The starting design was an antibody Fv modelled against the Death-on-curing protein from Nocardia.

Target sequence: MRPEALIKCNQRVTEGKGAIRDLGLAAAAATRPDQIALGREAYPTPELKAAAVFQSVIRDQPFTEGNKMTAWVAVRLLLNCYGLVPTIEPAAVVTLIDTIATERTEVAWIADQLLVRPR

Starting design: VH: EVTLKESGPALVKPTQTLTLTCTFSGFSLTNSYIYIGWIRQPPGKALEWLANINANDKKYYNPSLKNRLTISKDTSKNQVVLTMTNMDPVDTATYYCARLVLNLFDVWGQGTMVTVSS VL: DIQMTQSPSSLSASVGDRVTITCLASEDIKKRLAWYQQKPGKAPKLLIYAAKYLYSGVPSRFSGSGSGTDYTLTISSLQPEDFATYYCQQTLSSLLTFGGGTKVEIK

Folding the sequences together gives this model.
């Protein structure tokens, strides 16, 4: 996704009270879904793309506040562009975010937890 | 921690070529939205942008200086190099490198003073 | 090139005063404007982006406003540590341009 879109997500979820902590981390998180590794897309499916931006925002914390909610909104926004929605239950989202923040997690495993379905 | 540091000669004679190196740490130049840029400031005067470069070798130059400037990178060393030809005493300034994201200079080096004099 | 004109070039004010600095662009820059603070002997520091949003660690006494070609930086209650030169920069064009700067001196 575009870095500007991620920044706008944070402005909305924090009602304008959030600030950018590190512009480089914000740009890296937003563009991670489009990363090319060894001549190929590192994240070839929408689920993997969403999981990649989710993990990066939670772990790298590019904003002064609202990183967890920004990460979740970014997942929903990105998947919506593909006509997809995450169907994971709200309580399980909180547990997933805490797991990503505190433990080593694979992007593929995160993608599976989102339970992505057509809209 | 993101840091940038300028290195190069403190004194250059008129007509010589200035070569400045920016060494950065705490991030990699691997994202096309991230640029390293150069800005100068003559003593007591305003900031003037010189050039910038990104991971994909996209380059922009100040049009008034374009024929004197070359910017290049060595991503394996986390370095960006600026070359400025035909130096003149009016080019005496502090030279900064800085990280540029979305056309914003969010992290700056400490600057290096370059004096152009016989 | 987009030219940026700052005014005043310098000003003197007392601690606690409200200070306003103006930046005029030669064309509509669509709120793509940054403000920087530079203290003597130091590199500039990013204060405000997109005309009005404070960067991390910037005190709330700083605010930005404006649209089109006309932009302002306001310090609501000047503090001793605000003695500095302030620069605007348009962020619309990849050919980057700064204003001429405004030196703020504290009486």
């Amino acid at each position: 996704m575009r870095p500007e879109a991620l920044i706008k997500c944070n402005q909305r979820v924090t009602e304008g009270k959030g600030a950018i902590r590190d512009l480089g981390l914000a740009a890296a998180a937003a563009t991670r879904p489009d990363q090319i590794a060894l001549g190929r897309e590192a994240y070839p499916t929408p689920e993997l793309k969403a999981a990649a931006v989710f993990q990066s925002v939670i772990r790298d914390q590019p904003f002064t506040e609202g990183n967890k909610m920004t990460a979740w909104v970014a997942v929903r926004l990105l998947l919506n562009c593909y006509g997809l929605v995450p169907t994971i239950e709200p309580a399980a989202v909180v547990t997933l975010i805490d797991t990503i923040a505190t433990e080593r997690t694979e992007v593929a495993w995160i993608a599976d937890q989102l339970l992505v379905r057509p809209r | 921690e993101v840091t940038l540091k300028e290195s190069g000669p403190a004194l250059v004679k008129p007509t010589q070529t200035l070569t400045l190196t920016c060494t950065f740490s705490g991030f990699s130049l691997t994202n096309s939205y991230i640029y390293i840029g150069w800005i100068r400031q003559p003593p007591g005067k305003a900031l003037e942008w010189l050039a910038n470069i990104n991971a994909n070798d996209k380059k922009y130059y100040n049009p008034s200086l374009k024929n004197r400037l070359t910017i290049s990178k060595d991503t394996s060393k986390n370095q960006v190099v600026l070359t400025m030809t035909n130096m003149d005493p009016v080019d005496t300034a502090t030279y900064y490198c800085a990280r540029l994201v979305l056309n914003l200079f969010d992290v700056w080096g400490q600057g290096t003073m370059v004096t152009v004099s016989s | 090139d987009i030219q940026m004109t700052q005014s005043p070039s310098s000003l003197s004010a007392s601690v606690g005063d409200r200070v306003t600095i103006t930046c005029l662009a030669s064309e509509d820059i669509k709120k793509r404007l940054a403000w920087y603070q530079q203290k003597p002997g130091k590199a500039p520091k990013l204060l405000i982006y997109a005309a009005k949003y404070l960067y991390s660690g910037v005190p709330s006494r700083f605010s930005g406003s404006g649209s089109g070609t006309d932009y302002t930086l306001t310090i609501s209650s000047l503090q001793p540590e605000d003695f500095a030169t302030y620069y605007c920069q348009q962020t619309l064009s990849s050919l980057l341009t700064f204003g001429g700067g405004t030196k703020v001196e504290i009486k």

All structures and binding effects here were computed; none were measured. Binder residues carry H: or L: for the heavy or light chain, target residues have no prefix, and numbering is sequential along each chain.

The Fv sat across a helical surface and an adjoining loop. In CDR-H3, H:V101, H:L104 and H:D106 gathered around L23, H:L102 lay against P3 and E4, and H:R99 formed a salt bridge with D22. In CDR-H1, H:N31 hydrogen-bonded to T31 and the A27 backbone, while H:Y33 rested on P3 and T31. The light chain met I20 through L:Y49, L:Y55 and L:S56, and Q11 through L:Y53. Each candidate was built on the template, the best design up to that point.

Under L:L54Y, the predicted affinity moved sharply upward. This CDR-L2 leucine had only grazed A19, whereas the tyrosine formed a backbone-to-backbone hydrogen bond with I20. Elsewhere, H:D106 gained a hydrogen bond to the L23 backbone, and the framework residue L:Y49 reached I7 and hydrogen-bonded to Q11. Leucine has the same backbone atoms, so the ring probably helped by changing how the loop sat. The candidate became the template.

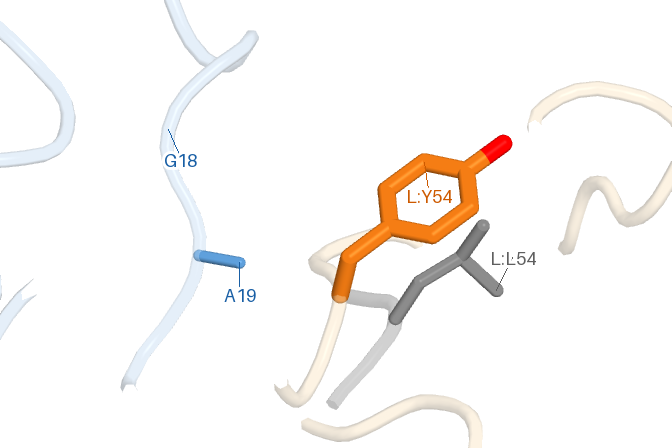
L:L54Y near G18 and A19, with the old side chain in gray, the new one in orange and target residues in blue. Only one of the repeated predictions is pictured each time, with dashes for its possible hydrogen bonds; a bond that most other predictions lack is treated as absent in the text.

Looked at H:N31L next. Predicted call: greatly reduced binding. The leucine leaned on A28 but gave up the asparagine's hydrogen bonds to T31 and the A27 backbone. H:D106 and L:Y55 also lost their bonds to the L23 backbone. A nonpolar contact was apparently a poor trade for an amide able to pair with polar groups on this helix. The template was unchanged.

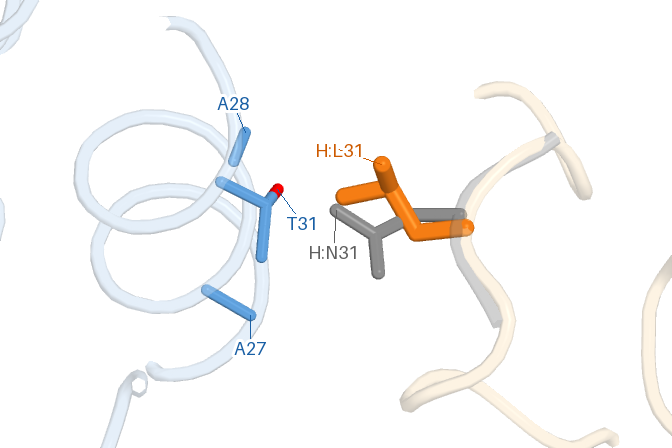
H:N31L beside target residues A27, A28 and T31.

Due to H:Y33E+H:L102R, the modelled interaction was severely undermined. The original side chains had together covered P3, E4 and T31, but the candidate could not be placed reliably, so its contacts were unknown. Charged groups may have been ill suited to the nonpolar ring of P3, though neither mutation could be blamed individually. Both were dropped.

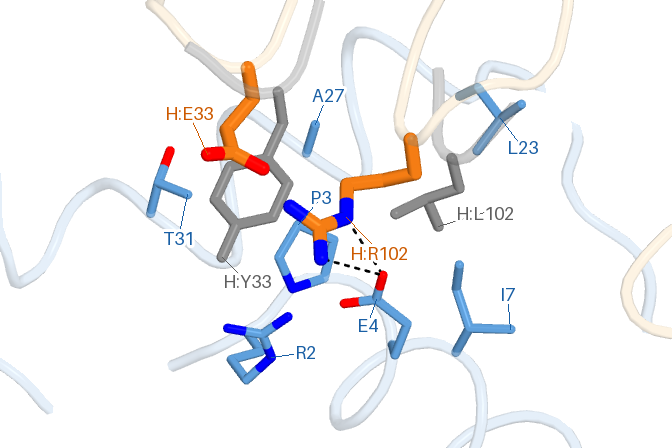
H:Y33E+H:L102R with nearby target residues, including P3, E4 and T31.

Outcome of L:S56R: predicted to stabilize the complex. The arginine, in CDR-L2, kept the serine's main-chain hydrogen bond with I20, and it also lay against R21 and hydrogen-bonded to that residue's backbone. Its reach and hydrogen-bond donors seemed to suit the target loop, even beside another arginine. The mutation was carried forward.

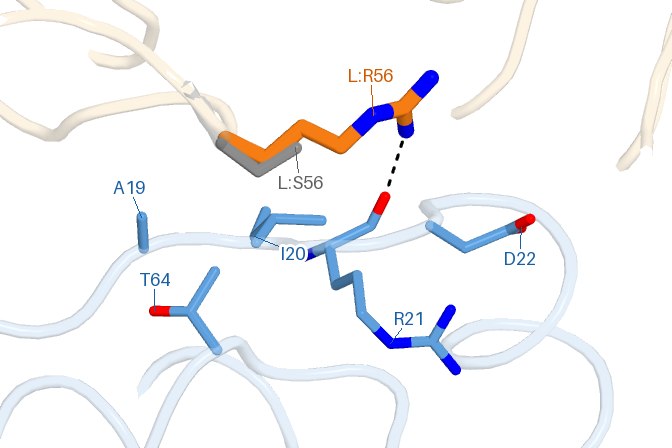
L:S56R beside the target loop from A19 to D22, with T64.

Under H:Y33N+L:R56S, the computed affinity fell steeply. The asparagine only skimmed P3, A27 and T31, where the tyrosine had fitted against P3 and T31. The serine kept the I20 bond but lost R21, and L:Y54 lost its own bond to I20. The drop looked larger than undoing the previous gain would explain, which suggested that the ring of H:Y33 mattered too. The template stayed.

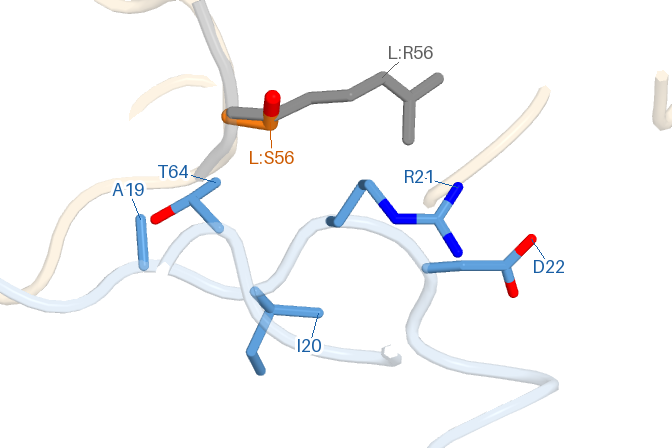
L:R56S with target residues including I20, R21 and D22.

Looked at L:R32K. Predicted call: little or no effect on binding. Neither arginine nor lysine made a lasting target contact from this CDR-L1 position, and the swap preserved the positive charge. The template kept its arginine.

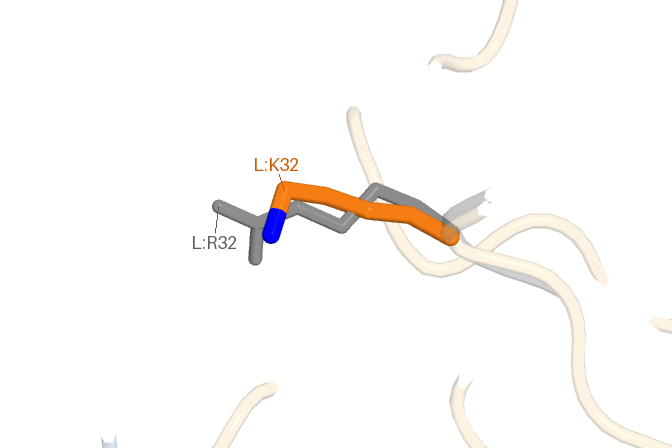
L:R32K, with no target residue close enough to be drawn.

With H:Y35E, the modelled interaction was essentially undisturbed. Replacing an aromatic ring with a carboxylate is a large chemical change, but this CDR-H1 position had no stable contact with the target before or after, which probably explained the tolerance. The candidate was not adopted.

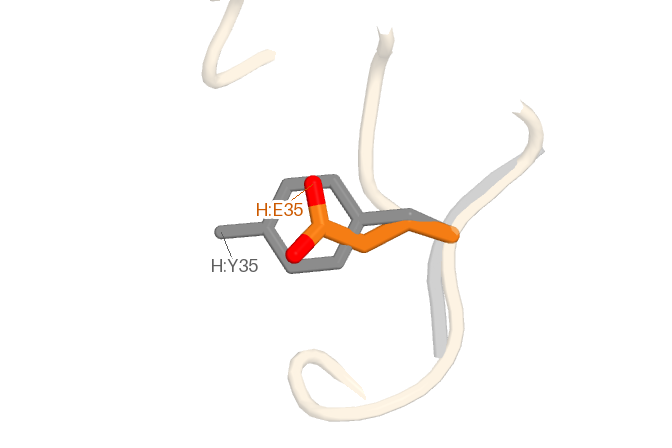
H:Y35E, with no target residue within drawing range.

Outcome of H:Y35E+L:R32K: a more stable predicted complex. Each mutation had been about neutral alone, and even together neither engaged the target steadily. The contacts did not explain the gain; an indirect effect on loop shape or charge balance was possible. Both joined L:L54Y and L:S56R in the template.

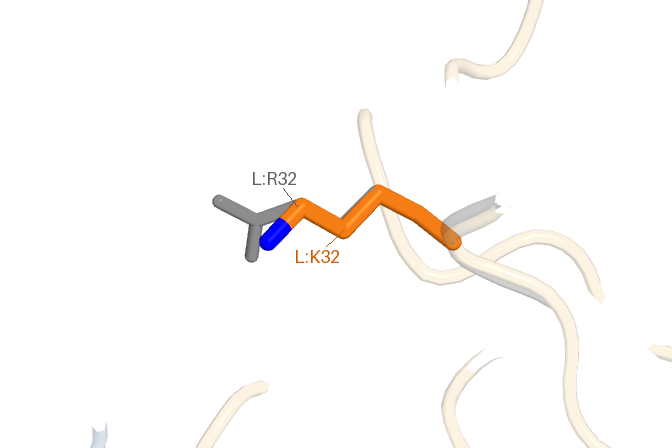
The L:R32K mutation of the pair, with no target residue near enough to show.

Under L:Y53F, the expected affinity hardly moved. Phenylalanine rested against Q11 and G16 just as the tyrosine had, so the ring appeared to supply this CDR-L2 contact, with little help from the hydroxyl. The template retained tyrosine.

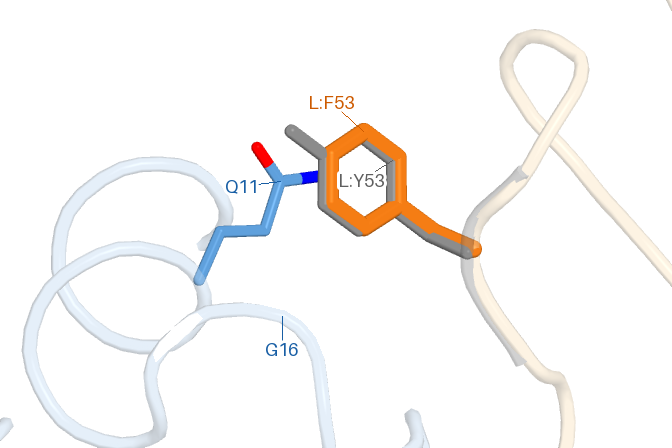
L:Y53F beside target residues Q11 and G16.

Looked at H:R99N+L:R56H. Predicted call: much weaker binding. No trustworthy pose emerged from which to read new contacts. A neutral asparagine could not reproduce the salt bridge from H:R99 to D22, and histidine might lack the reach of L:R56 along R21. Their shares of the loss could not be separated, and both arginines stayed.

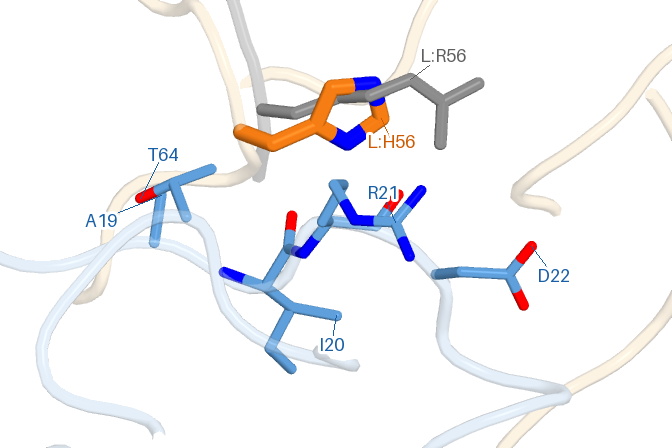
L:R56H laid onto the template's pose, near I20, R21 and D22.

Due to L:Y54L, the computed interaction was badly weakened. In this template the tyrosine had lain against A19 and shared a backbone hydrogen bond with I20, while the restored leucine merely brushed A19. L:Y49 came away from I7, L:Y53 left G16, and H:D106 lost its bond to the L23 backbone. The reversal supported the idea that this tyrosine helped seat the wider interface, and the template kept it.

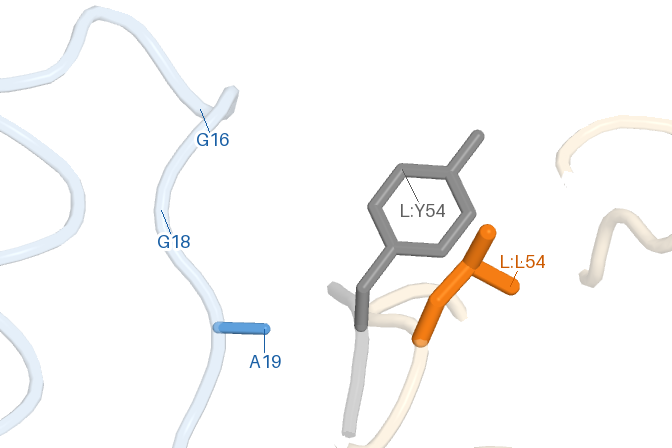
L:Y54L near target residues G16, G18 and A19.

Outcome of H:L104Y: strong destabilization of the modelled complex. The leucine had nestled against L23, yet the larger tyrosine scarcely met it. The hydrogen bonds from H:D106 to the L23 backbone and from L:Y49 to Q11 disappeared as well. The space around L23 probably fitted a branched aliphatic side chain better than a long, rigid ring. The candidate was set aside.

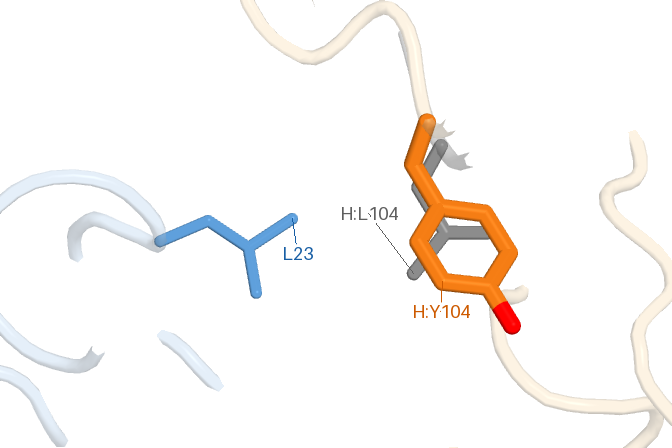
H:L104Y beside target residue L23.

Under H:D106K, the predicted affinity moved far downward. The aspartate sat close to the like-charged D22, so a lysine might have seemed a natural partner. However, the aspartate also touched L23 and hydrogen-bonded to its backbone, and a lysine side chain cannot accept a hydrogen bond. That loss, or a disturbed CDR-H3 shape, could have been responsible, but the pose was too uncertain to tell. The aspartate remained.

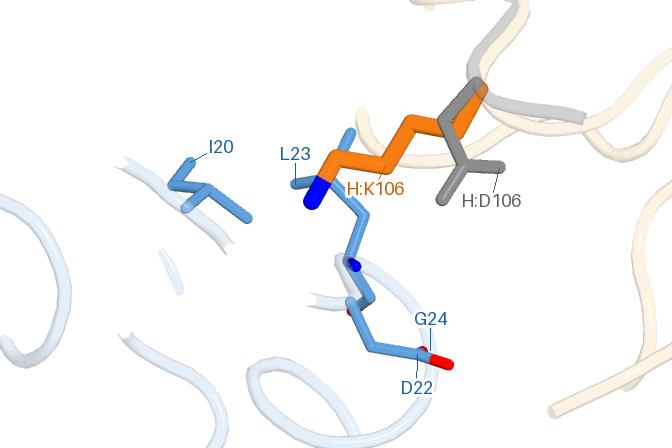
H:D106K laid onto the template's pose, with I20, D22, L23 and G24.

Looked at L:K32R+L:R56S. Predicted call: reduced binding. L:R32, like L:K32, had no persistent target contact. The serine held the I20 backbone bond but gave up the contacts with R21, and L:Y54 slipped off A19. Losing R21 was a plausible cause, given the earlier result for L:S56R alone, although breaking up the H:E35 and L:K32 combination may have contributed. Neither reversion was kept.

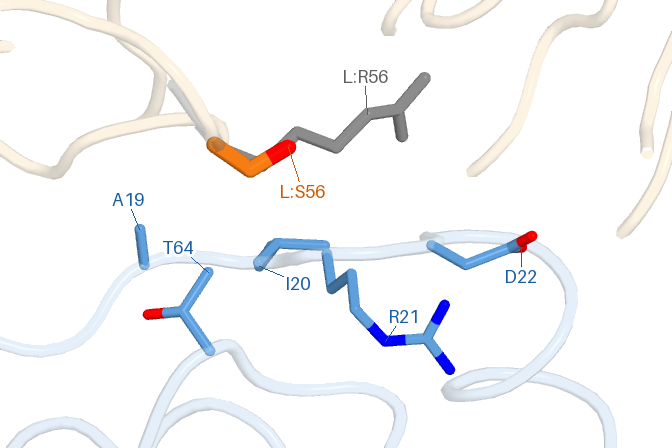
L:R56S alongside target residues A19 to D22 and T64.

Due to H:L102K, the predicted interaction was heavily undermined. The leucine had covered P3 and E4, whereas the lysine found no lasting partner, despite the acidic E4 nearby. The light chain also lost contacts with Q11, G16 and A19. This spot seemed to need nonpolar bulk more than an opposite charge, a reading consistent with the earlier candidate containing H:L102R. The template was retained.

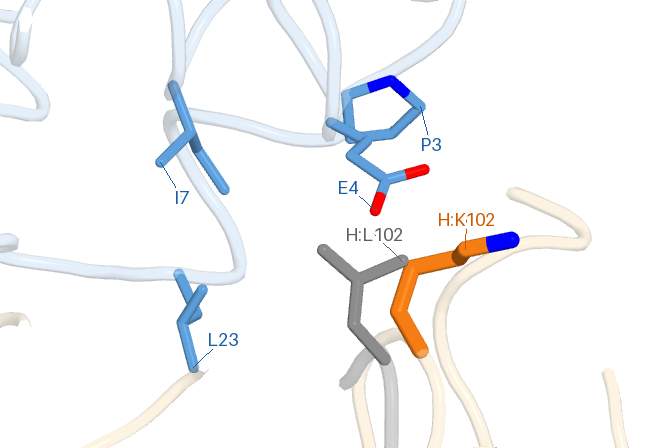
H:L102K with target residues P3, E4, I7 and L23.

The best design overall carried H:Y35E+L:R32K+L:L54Y+L:S56R. It was predicted to bind far better than the start, with a confidently modelled interface.

Final design: VH: EVTLKESGPALVKPTQTLTLTCTFSGFSLTNSYIEIGWIRQPPGKALEWLANINANDKKYYNPSLKNRLTISKDTSKNQVVLTMTNMDPVDTATYYCARLVLNLFDVWGQGTMVTVSS VL: DIQMTQSPSSLSASVGDRVTITCLASEDIKKKLAWYQQKPGKAPKLLIYAAKYYYRGVPSRFSGSGSGTDYTLTISSLQPEDFATYYCQQTLSSLLTFGGGTKVEIK

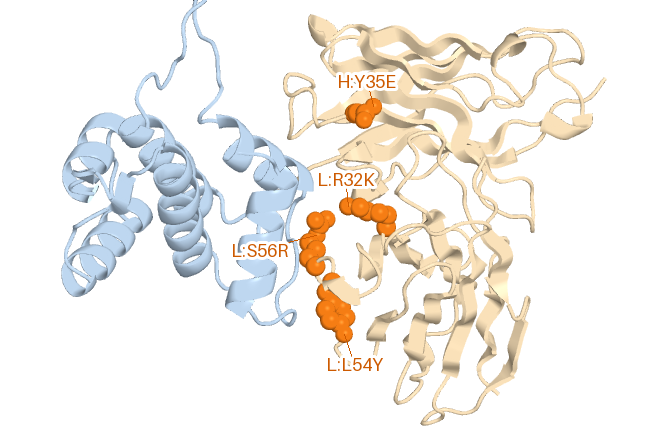
The whole final complex, with the target in pale blue, the binder in pale orange and side chains that differ from the start as orange spheres.

Taken together, the predictions favored a binder that held the target loop from A19 to D22, largely through its backbone, while surrounding L23. In CDR-L2, that meant tyrosine at L:54, a long hydrogen-bonding arginine at L:56, and a ring at L:53 whose hydroxyl was optional. In the heavy chain, they favored leucines at H:102 against P3 and E4 and at H:104 against L23, a small amide at H:31 for T31, and aspartate at H:106 despite the neighboring D22. An aromatic H:33 and the H:R99 salt bridge also looked worth keeping, though these were changed only alongside other mutations. H:E35 and L:K32 helped only together, without steady target contact. The changes to avoid were charges on the P3 patch, extra bulk at H:104, leucine at H:31 or L:54, and lysines at H:102 or H:106, however inviting the nearby acidic residues looked.